# Editing a nanobody against a UPF0033 domain-containing protein

The target is a UPF0033 domain-containing protein from Gammaproteobacteria.

Target sequence: MKILDFTSFRCPIPLVQTKLFVKNAKMGTRCQILLSDPGSIQDVPQILKKMGHLVEIQTNGAESPVVLNVEIYGLRNN

Starting nanobody, numbered sequentially along the chain: QVQLVESGGGLVQPGGSLRLSCAASGSISDFLRIGWYRQAPGEQRESVASMGFSGYTEYADSVKGRFTISRDNAKNTVALQMNSLKPEDTAVYYCHAYDFPDDELYDYWGQGTQVTVSS

Structure prediction before any mutation:
């Protein structure tokens, strides 16, 4: 499972890197995304859900880093 | 090309208010982040307020509680309401946006609008 550690980045870099990763990922790919920037913590899960991927926040109410469990759930046949 | 145009700057007394506006030629709902920077003479440009893709706002500590960023997607504008202005807020204020077309990160800057708070 790939771990994407974005805890040293601020908005919009985690969003940019997330969009690039999911564009090239195959359906069923799993990864974790680590975020510390408050804007990115809000933006990244929302863009992933809007794109149709499965997203689950693993960090239970704790501060940074926030951990997202992501599974790429793109449309069949693109 | 995205163009950003600021308006609303001017001269005010301490304690006064101003509202800056930034009009964008591209759709602001597509920007990854849009907001305001400022630069006083001899100083580095600093972030003042910004709004991310999902509407999350950030403010510099020096302006929290006094400044409010908002956007109007229908009018394609971003505004900065500045209350309780202080001489320290004197600067050129720039609209700035990040956009990510074609897998490349671009940033765009407005021309700037002068805000002067005279004591």
């Amino acid at each position: 499972m790939k771990i994407l550690d974005f805890t040293s980045f601020r908005c919009p870099i985690p969003l940019v890197q997330t969009k690039l990763f999911v564009k090239n990922a195959k359906m069923g790919t799993r990864c974790q995304i680590l975020l510390s920037d408050p804007g990115s913590i809000q933006d990244v899960p929302q863009i992933l859900k809007k794109m149709g991927h499965l997203v689950e926040i693993q960090t239970n109410g704790a501060e940074s880093p926030v951990v997202l469990n992501v599974e790429i759930y793109g449309l069949r046949n693109n | 090309q995205v163009q950003l145009v600021e308006s609303g700057g001017g001269l005010v007394q301490p304690g006064g208010s101003l509202r800056l506006s930034c009009a964008a030629s591209g759709s602001i709902s597509d920007f990854l982040r849009i907001g305001w920077y400022r630069q006083a003479p001899g100083e580095q440009r600093e972030s003042v307020a910004s709004m991310g893709f999902s509407g999350y706002t950030e403010y510099a500590d020096s302006v929290k509680g006094r400044f409010t960023i908002s956007r109007d997607n229908a009018k394609n504008t971003v505004a900065l309401q500045m209350n309780s202005l202080k001489p320290e807020d004197t600067a050129v204020y720039y609209c700035h946006a990040y956009d990510f077309p074609d897998d490349e990160l671009y940033d765009y800057w407005g021309q700037g609008t002068q805000v002067t708070v005279s004591s």

All structures and outcomes here are computed, with each design judged by a prediction model's score rather than by experiment.

## 1. Y56L

Y56L, in the binder's CDR2, reduces predicted binding relative to the starting design, which remains the incumbent. Tyr56 lies against target Pro38, Gly39 and Gln42, whereas the leucine design cannot be placed reliably. A flat ring probably covers this stretch of helix, where glycine leaves the backbone accessible, better than a branched side chain does.

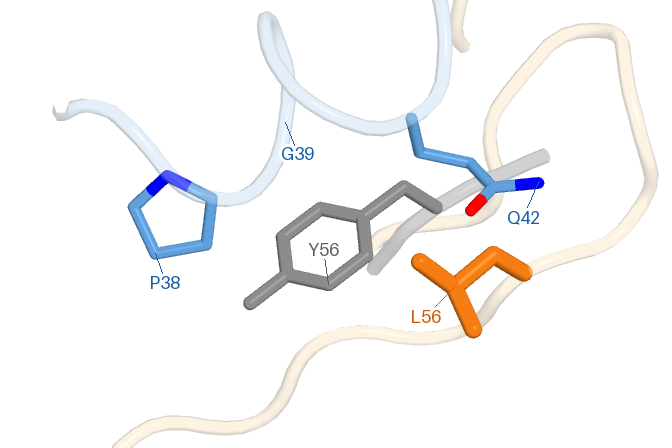
Y56L beside target Pro38, Gly39 and Gln42, with the old side chain gray, the new one orange and target residues blue. Dashes in these pictures mark polar contacts in a single prediction; some don't hold up in repeat predictions, and the text doesn't count them.

## 2. G52N and F53Y

With G52N and F53Y together in CDR2, the design ranks lower than the incumbent. Binder Gly52 only grazes target Asp43, while Phe53 rests on target Ile47 and forms a backbone hydrogen bond to Asp43. The edited complex is too uncertain to interpret. Both edits add polar groups that may be costly to bury, but their effects cannot be separated.

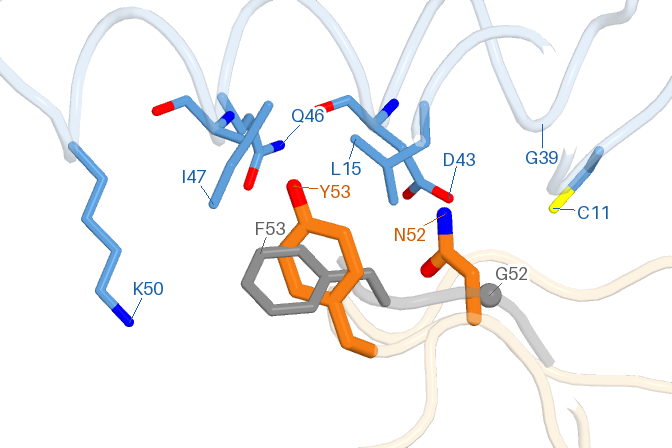
G52N and F53Y overlaid on the incumbent's pose, near target Cys11, Leu15, Asp43 and Ile47.

## 3. G55S

The CDR2 edit G55S is inferior by the score and is dropped. Binder Gly55 has no consistent contact with the target, and the serine design has no dependable placement, so contacts do not explain the loss. The loop may need a backbone conformation that glycine adopts more easily.

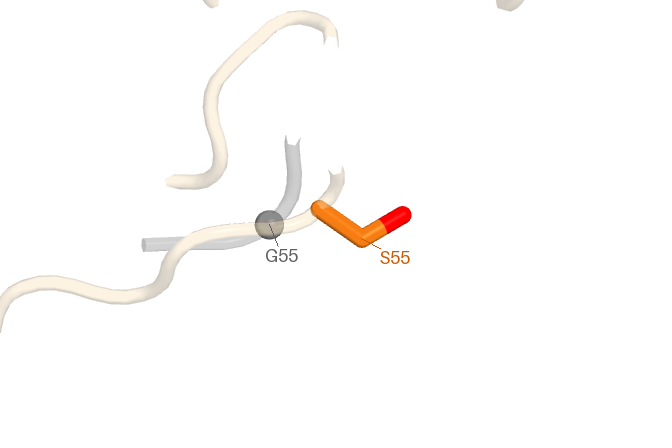
G55S, with no target residue near enough to draw.

## 4. G52Y and Y98E

Pairing G52Y in CDR2 with Y98E in CDR3 greatly improves predicted binding, and both edits pass into the new incumbent. Where Gly52 merely brushed target Asp43, Tyr52 sets a ring against the target loop residues Cys11 and Pro12. Binder Tyr98 previously covered Pro12, which Glu98 hardly reaches.

Elsewhere, binder Asp30 gains a salt bridge to target Lys50, and Leu32 meets target Val16. Binder Arg33 and Phe100 lose contact with Cys11 and Lys19 respectively, and Phe53 loses its backbone hydrogen bond to Asp43. The new aromatic packing is a plausible contributor, although neither edit is tested alone.

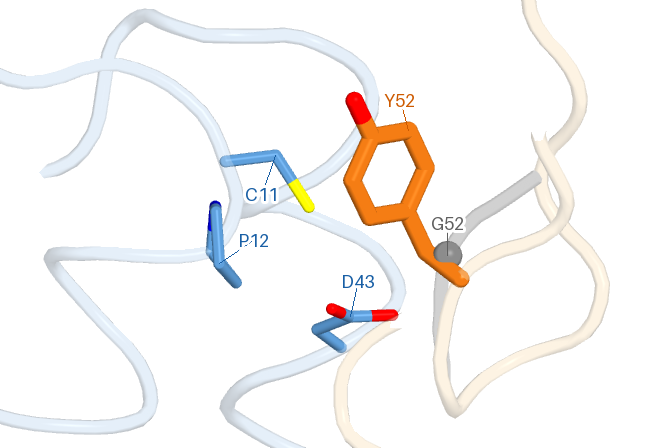
G52Y beside target Cys11, Pro12 and Asp43.

## 5. S54I and F100N

A design carrying S54I in CDR2 and F100N in CDR3 is far less likely to bind, by the model. In the incumbent, Ser54 sits against target Gln42 and Asp43, with backbone and side-chain hydrogen bonds to the latter, while Phe100 covers target Val16 and Leu20. No convincing complex emerges after the edits. Isoleucine removes a hydroxyl from a polar site and asparagine puts an amide on a hydrophobic one, so either could be responsible.

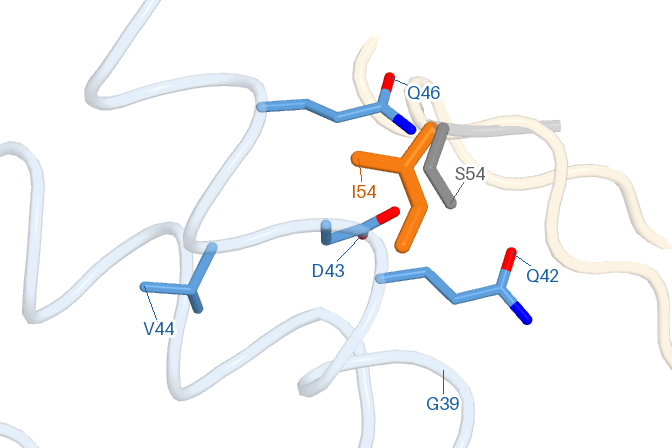
S54I superimposed on the incumbent's pose, near target Gln42, Asp43 and Gln46.

## 6. F53R

Predicted binding is sharply reduced by F53R. The incumbent's Phe53 nestles among target Leu15, Gln46 and Ile47, and with arginine the model finds no reliable arrangement. This largely hydrophobic site probably offers little compensation for burying a charge.

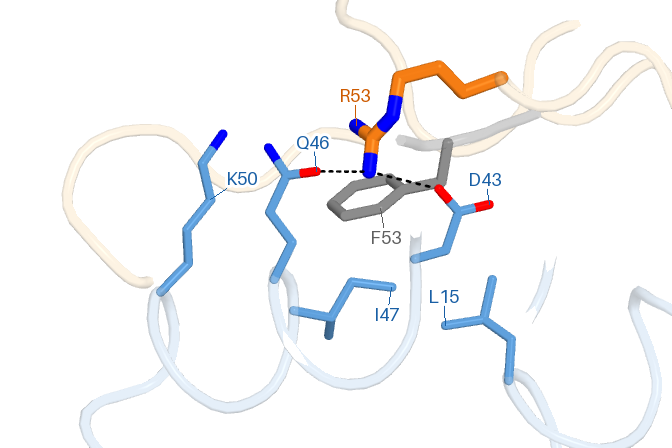
F53R among target Leu15, Gln46, Ile47 and Lys50.

## 7. F53E and F100W

Combining F53E with F100W ranks far below the incumbent. The edits replace the binder rings that meet target Leu15, Gln46 and Ile47 at one site and Val16 and Leu20 at the other, leaving the binding mode unresolved. Glutamate may suit the Phe53 site as poorly as arginine does, but the bulk of tryptophan could also contribute.

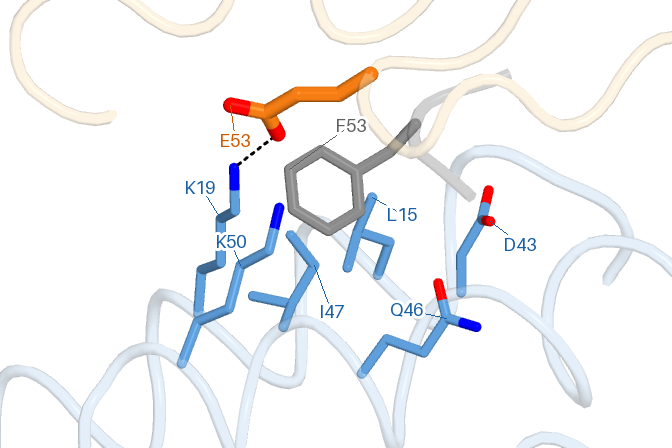
F53E with target Leu15, Lys19, Gln46 and Ile47.

## 8. Y52F

Y52F leaves predicted binding essentially unchanged, and the incumbent keeps Tyr52. Phe52 lies on target Cys11 and Pro12 just as tyrosine does. This suggests that the ring supplies the useful contact and the hydroxyl adds little.

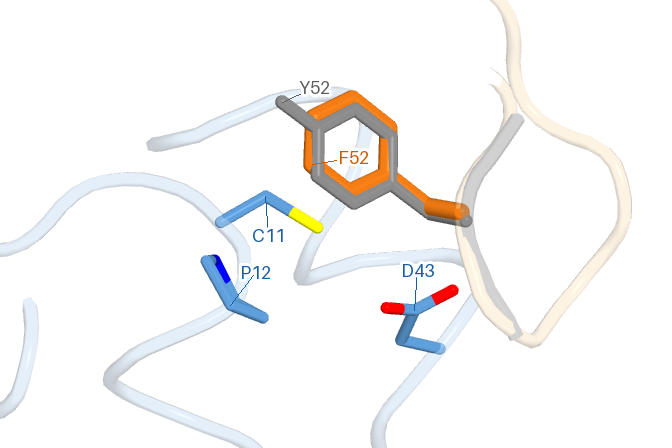
Y52F next to target Cys11, Pro12 and Asp43.

## 9. F100Y

By the score, F100Y is far inferior to the incumbent. Binder Phe100 rests on target Val16 and Leu20, but the tyrosine design yields no trustworthy contacts. A hydroxyl makes little difference at binder position 52, yet here it may be forced against nonpolar side chains without a hydrogen-bond partner.

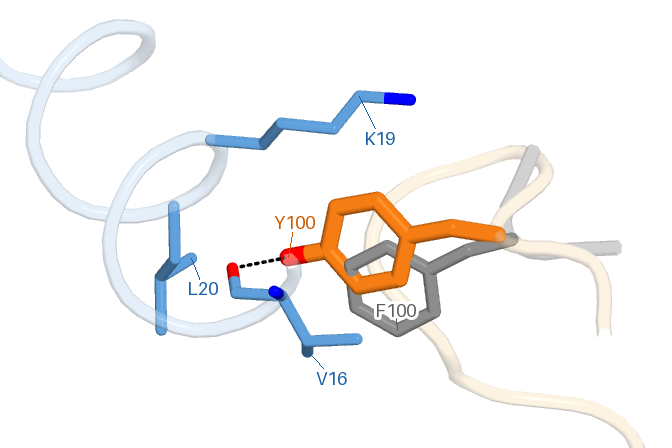
F100Y beside target Val16, Lys19 and Leu20.

## 10. L32R and F53Y

Together, L32R in CDR1 and F53Y in CDR2 greatly reduce predicted binding. The incumbent's Leu32 touches target Pro12 and Val16, and its Phe53 meets Leu15, Gln46 and Ile47. The edited binder has no well-defined position, possibly because both edits bring polarity to hydrophobic surfaces. F53Y has now appeared in two lower-ranking designs, but neither isolates it.

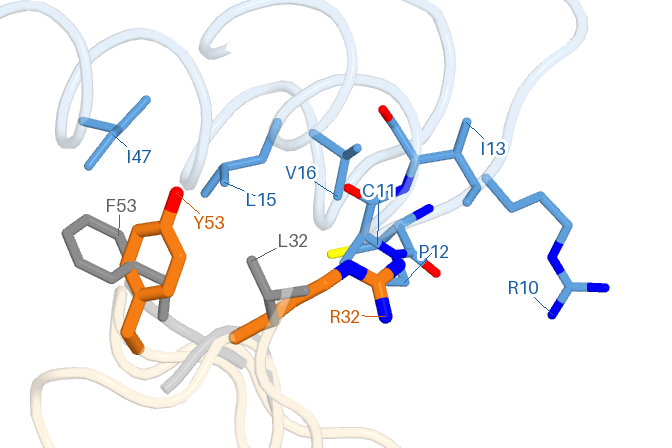
L32R and F53Y laid over the incumbent's pose, with target Pro12, Leu15, Val16 and Ile47.

## 11. F53L

F53L makes the nanobody much less likely to bind, according to the model. Phe53 fits against target Leu15, Gln46 and Ile47, whereas no dependable fit appears with leucine. Hydrophobicity alone therefore seems insufficient, and the site probably needs the reach and flat face of the ring.

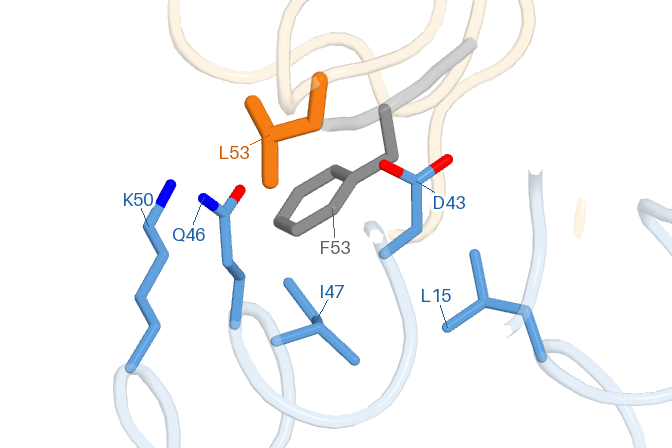
F53L among target Leu15, Asp43, Gln46 and Ile47.

## 12. L32V

The CDR1 edit L32V ranks higher and joins G52Y and Y98E in the incumbent. Val32 keeps the contact with target Pro12 and trades Val16 for Leu15. In CDR3, Phe100 gains packing and a backbone hydrogen bond with target Lys19, while binder Asp102 forms a salt bridge to target Lys23. The shorter side chain may let the nanobody settle more snugly along this helix, which would explain gains beyond the edited loop.

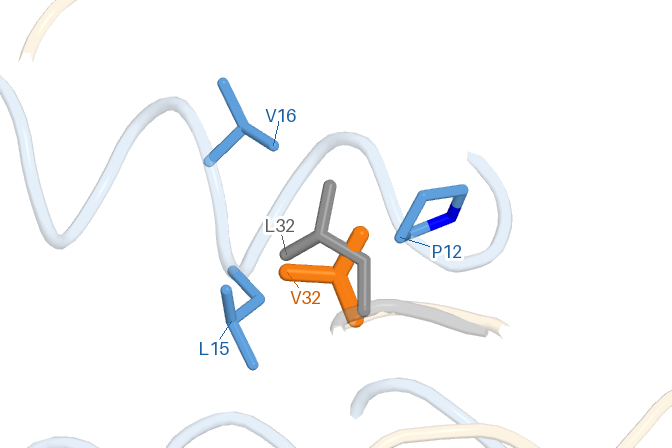
L32V beside target Pro12, Leu15 and Val16.

## 13. F53L and F100Y

Applied to the new incumbent, F53L and F100Y give a far inferior design by the score. Binder Phe53 contacts target Leu15, Gln46 and Ile47, and Phe100 now spans target Val16, Lys19 and Leu20. With both replaced, the model cannot settle on a complex. Each edit was already harmful alone, and Val32 does not rescue the pair.

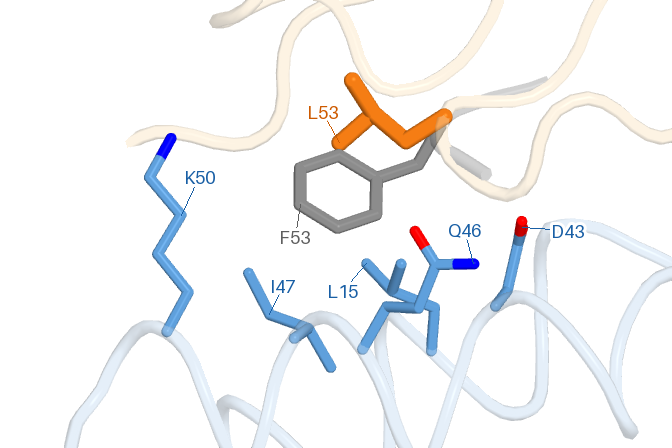
F53L overlaid on the incumbent's pose, near target Leu15, Gln46 and Ile47.

## 14. D30T and D103E

With D30T in CDR1 and D103E in CDR3, the design ranks about level with the incumbent, and neither edit is kept. Thr30 gives up the salt bridge to target Lys50 and only skims that residue. Glu103 retains the packing and salt bridge that Asp103 makes with target Lys23, and its longer side chain also reaches Leu20. The two effects may be small, or they may cancel.

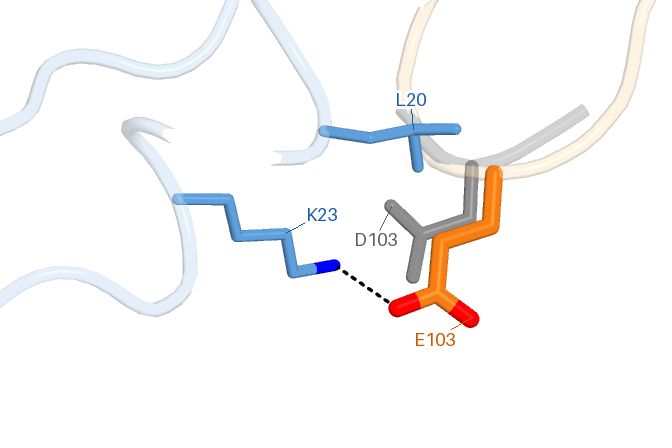
D103E with target Leu20 and Lys23.

## 15. D30S

Predicted binding is about the same with D30S, so the incumbent retains Asp30. Serine replaces the salt bridge to target Lys50 with a marginal contact. Because this edit stands alone, it suggests that the bridge contributes little, as is common when water competes for charged groups.

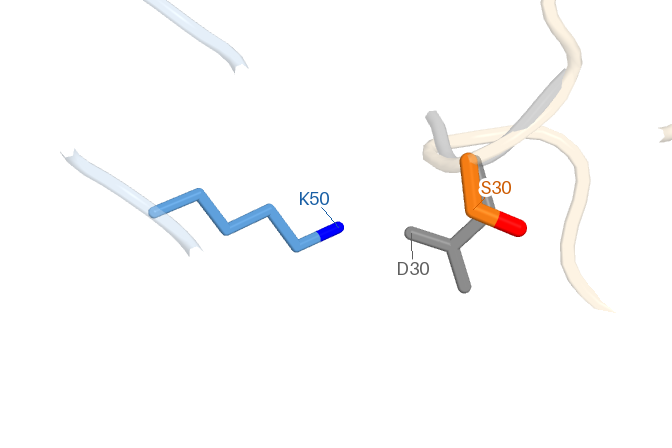
D30S beside target Lys50.

## 16. Y52H

Y52H ranks far lower and is not carried forward. Tyr52 covers target Cys11 and Pro12, while His52 keeps Cys11 but leaves Pro12 to contact target Asp43 and hydrogen-bond with it. Binder Val32 also loses Pro12, Phe53 exchanges target Gln46 for Asp43, and Ser54 loses its backbone hydrogen bond to Asp43. The smaller, more polar ring appears to gain its hydrogen bond at the expense of the surrounding fit.

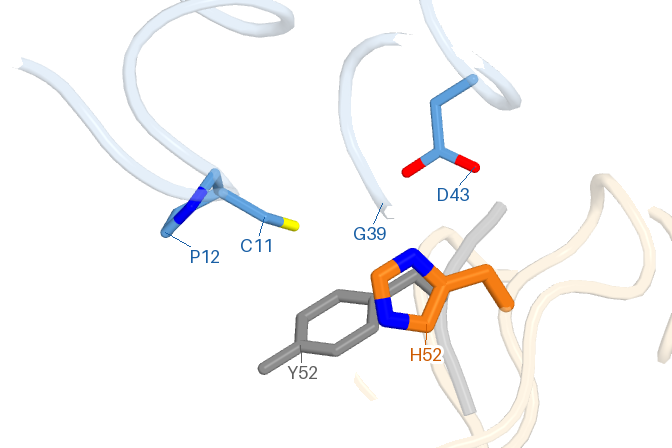
Y52H among target Cys11, Pro12, Gly39 and Asp43.

## What the predictions favor

The best design overall carries L32V, G52Y and Y98E. It ranks far above the starting nanobody, and its interface is predicted with moderate confidence.

Final sequence: QVQLVESGGGLVQPGGSLRLSCAASGSISDFVRIGWYRQAPGEQRESVASMYFSGYTEYADSVKGRFTISRDNAKNTVALQMNSLKPEDTAVYYCHAEDFPDDELYDYWGQGTQVTVSS

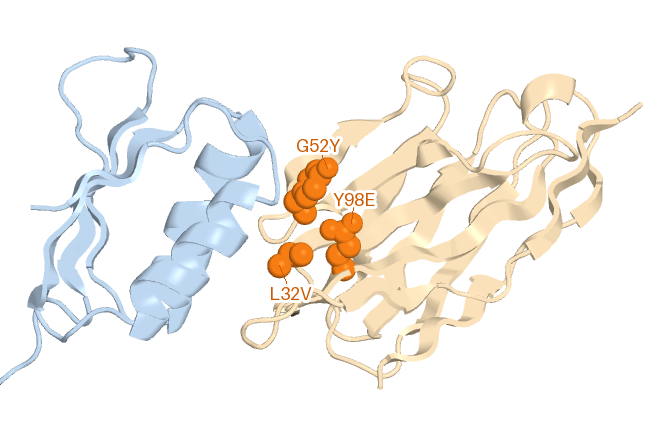
The whole final complex, with the target pale blue, the binder pale orange and side chains that differ from the start as orange spheres.

The predictions favor closely fitted aromatic rings on the target's hydrophobic surfaces. Binder position 53 prefers phenylalanine against target Leu15, Gln46 and Ile47, as does position 100 against Val16, Lys19 and Leu20. Position 52 accepts tyrosine or phenylalanine over target Cys11 and Pro12, both tested only alongside binder Glu98. At position 32, compact valine is preferred to leucine.

Around this core, the model favors keeping binder Tyr56 on target Pro38, Gly39 and Gln42, with glycine at binder position 55. Ser54 supplies hydrogen bonds to target Asp43, and acidic side chains at 102 and 103 pair with target Lys23, although no single edit tests their value. The charge on binder Asp30 appears dispensable.

The edits to avoid, by these predictions, are arginine or leucine at 53, tyrosine at 100, histidine at 52, serine at 55 and leucine at 56. Other charged or polar replacements at 32, 53 and 100 also look unfavorable, as do Asn52, Ile54 and Trp100, but that evidence comes only from paired edits.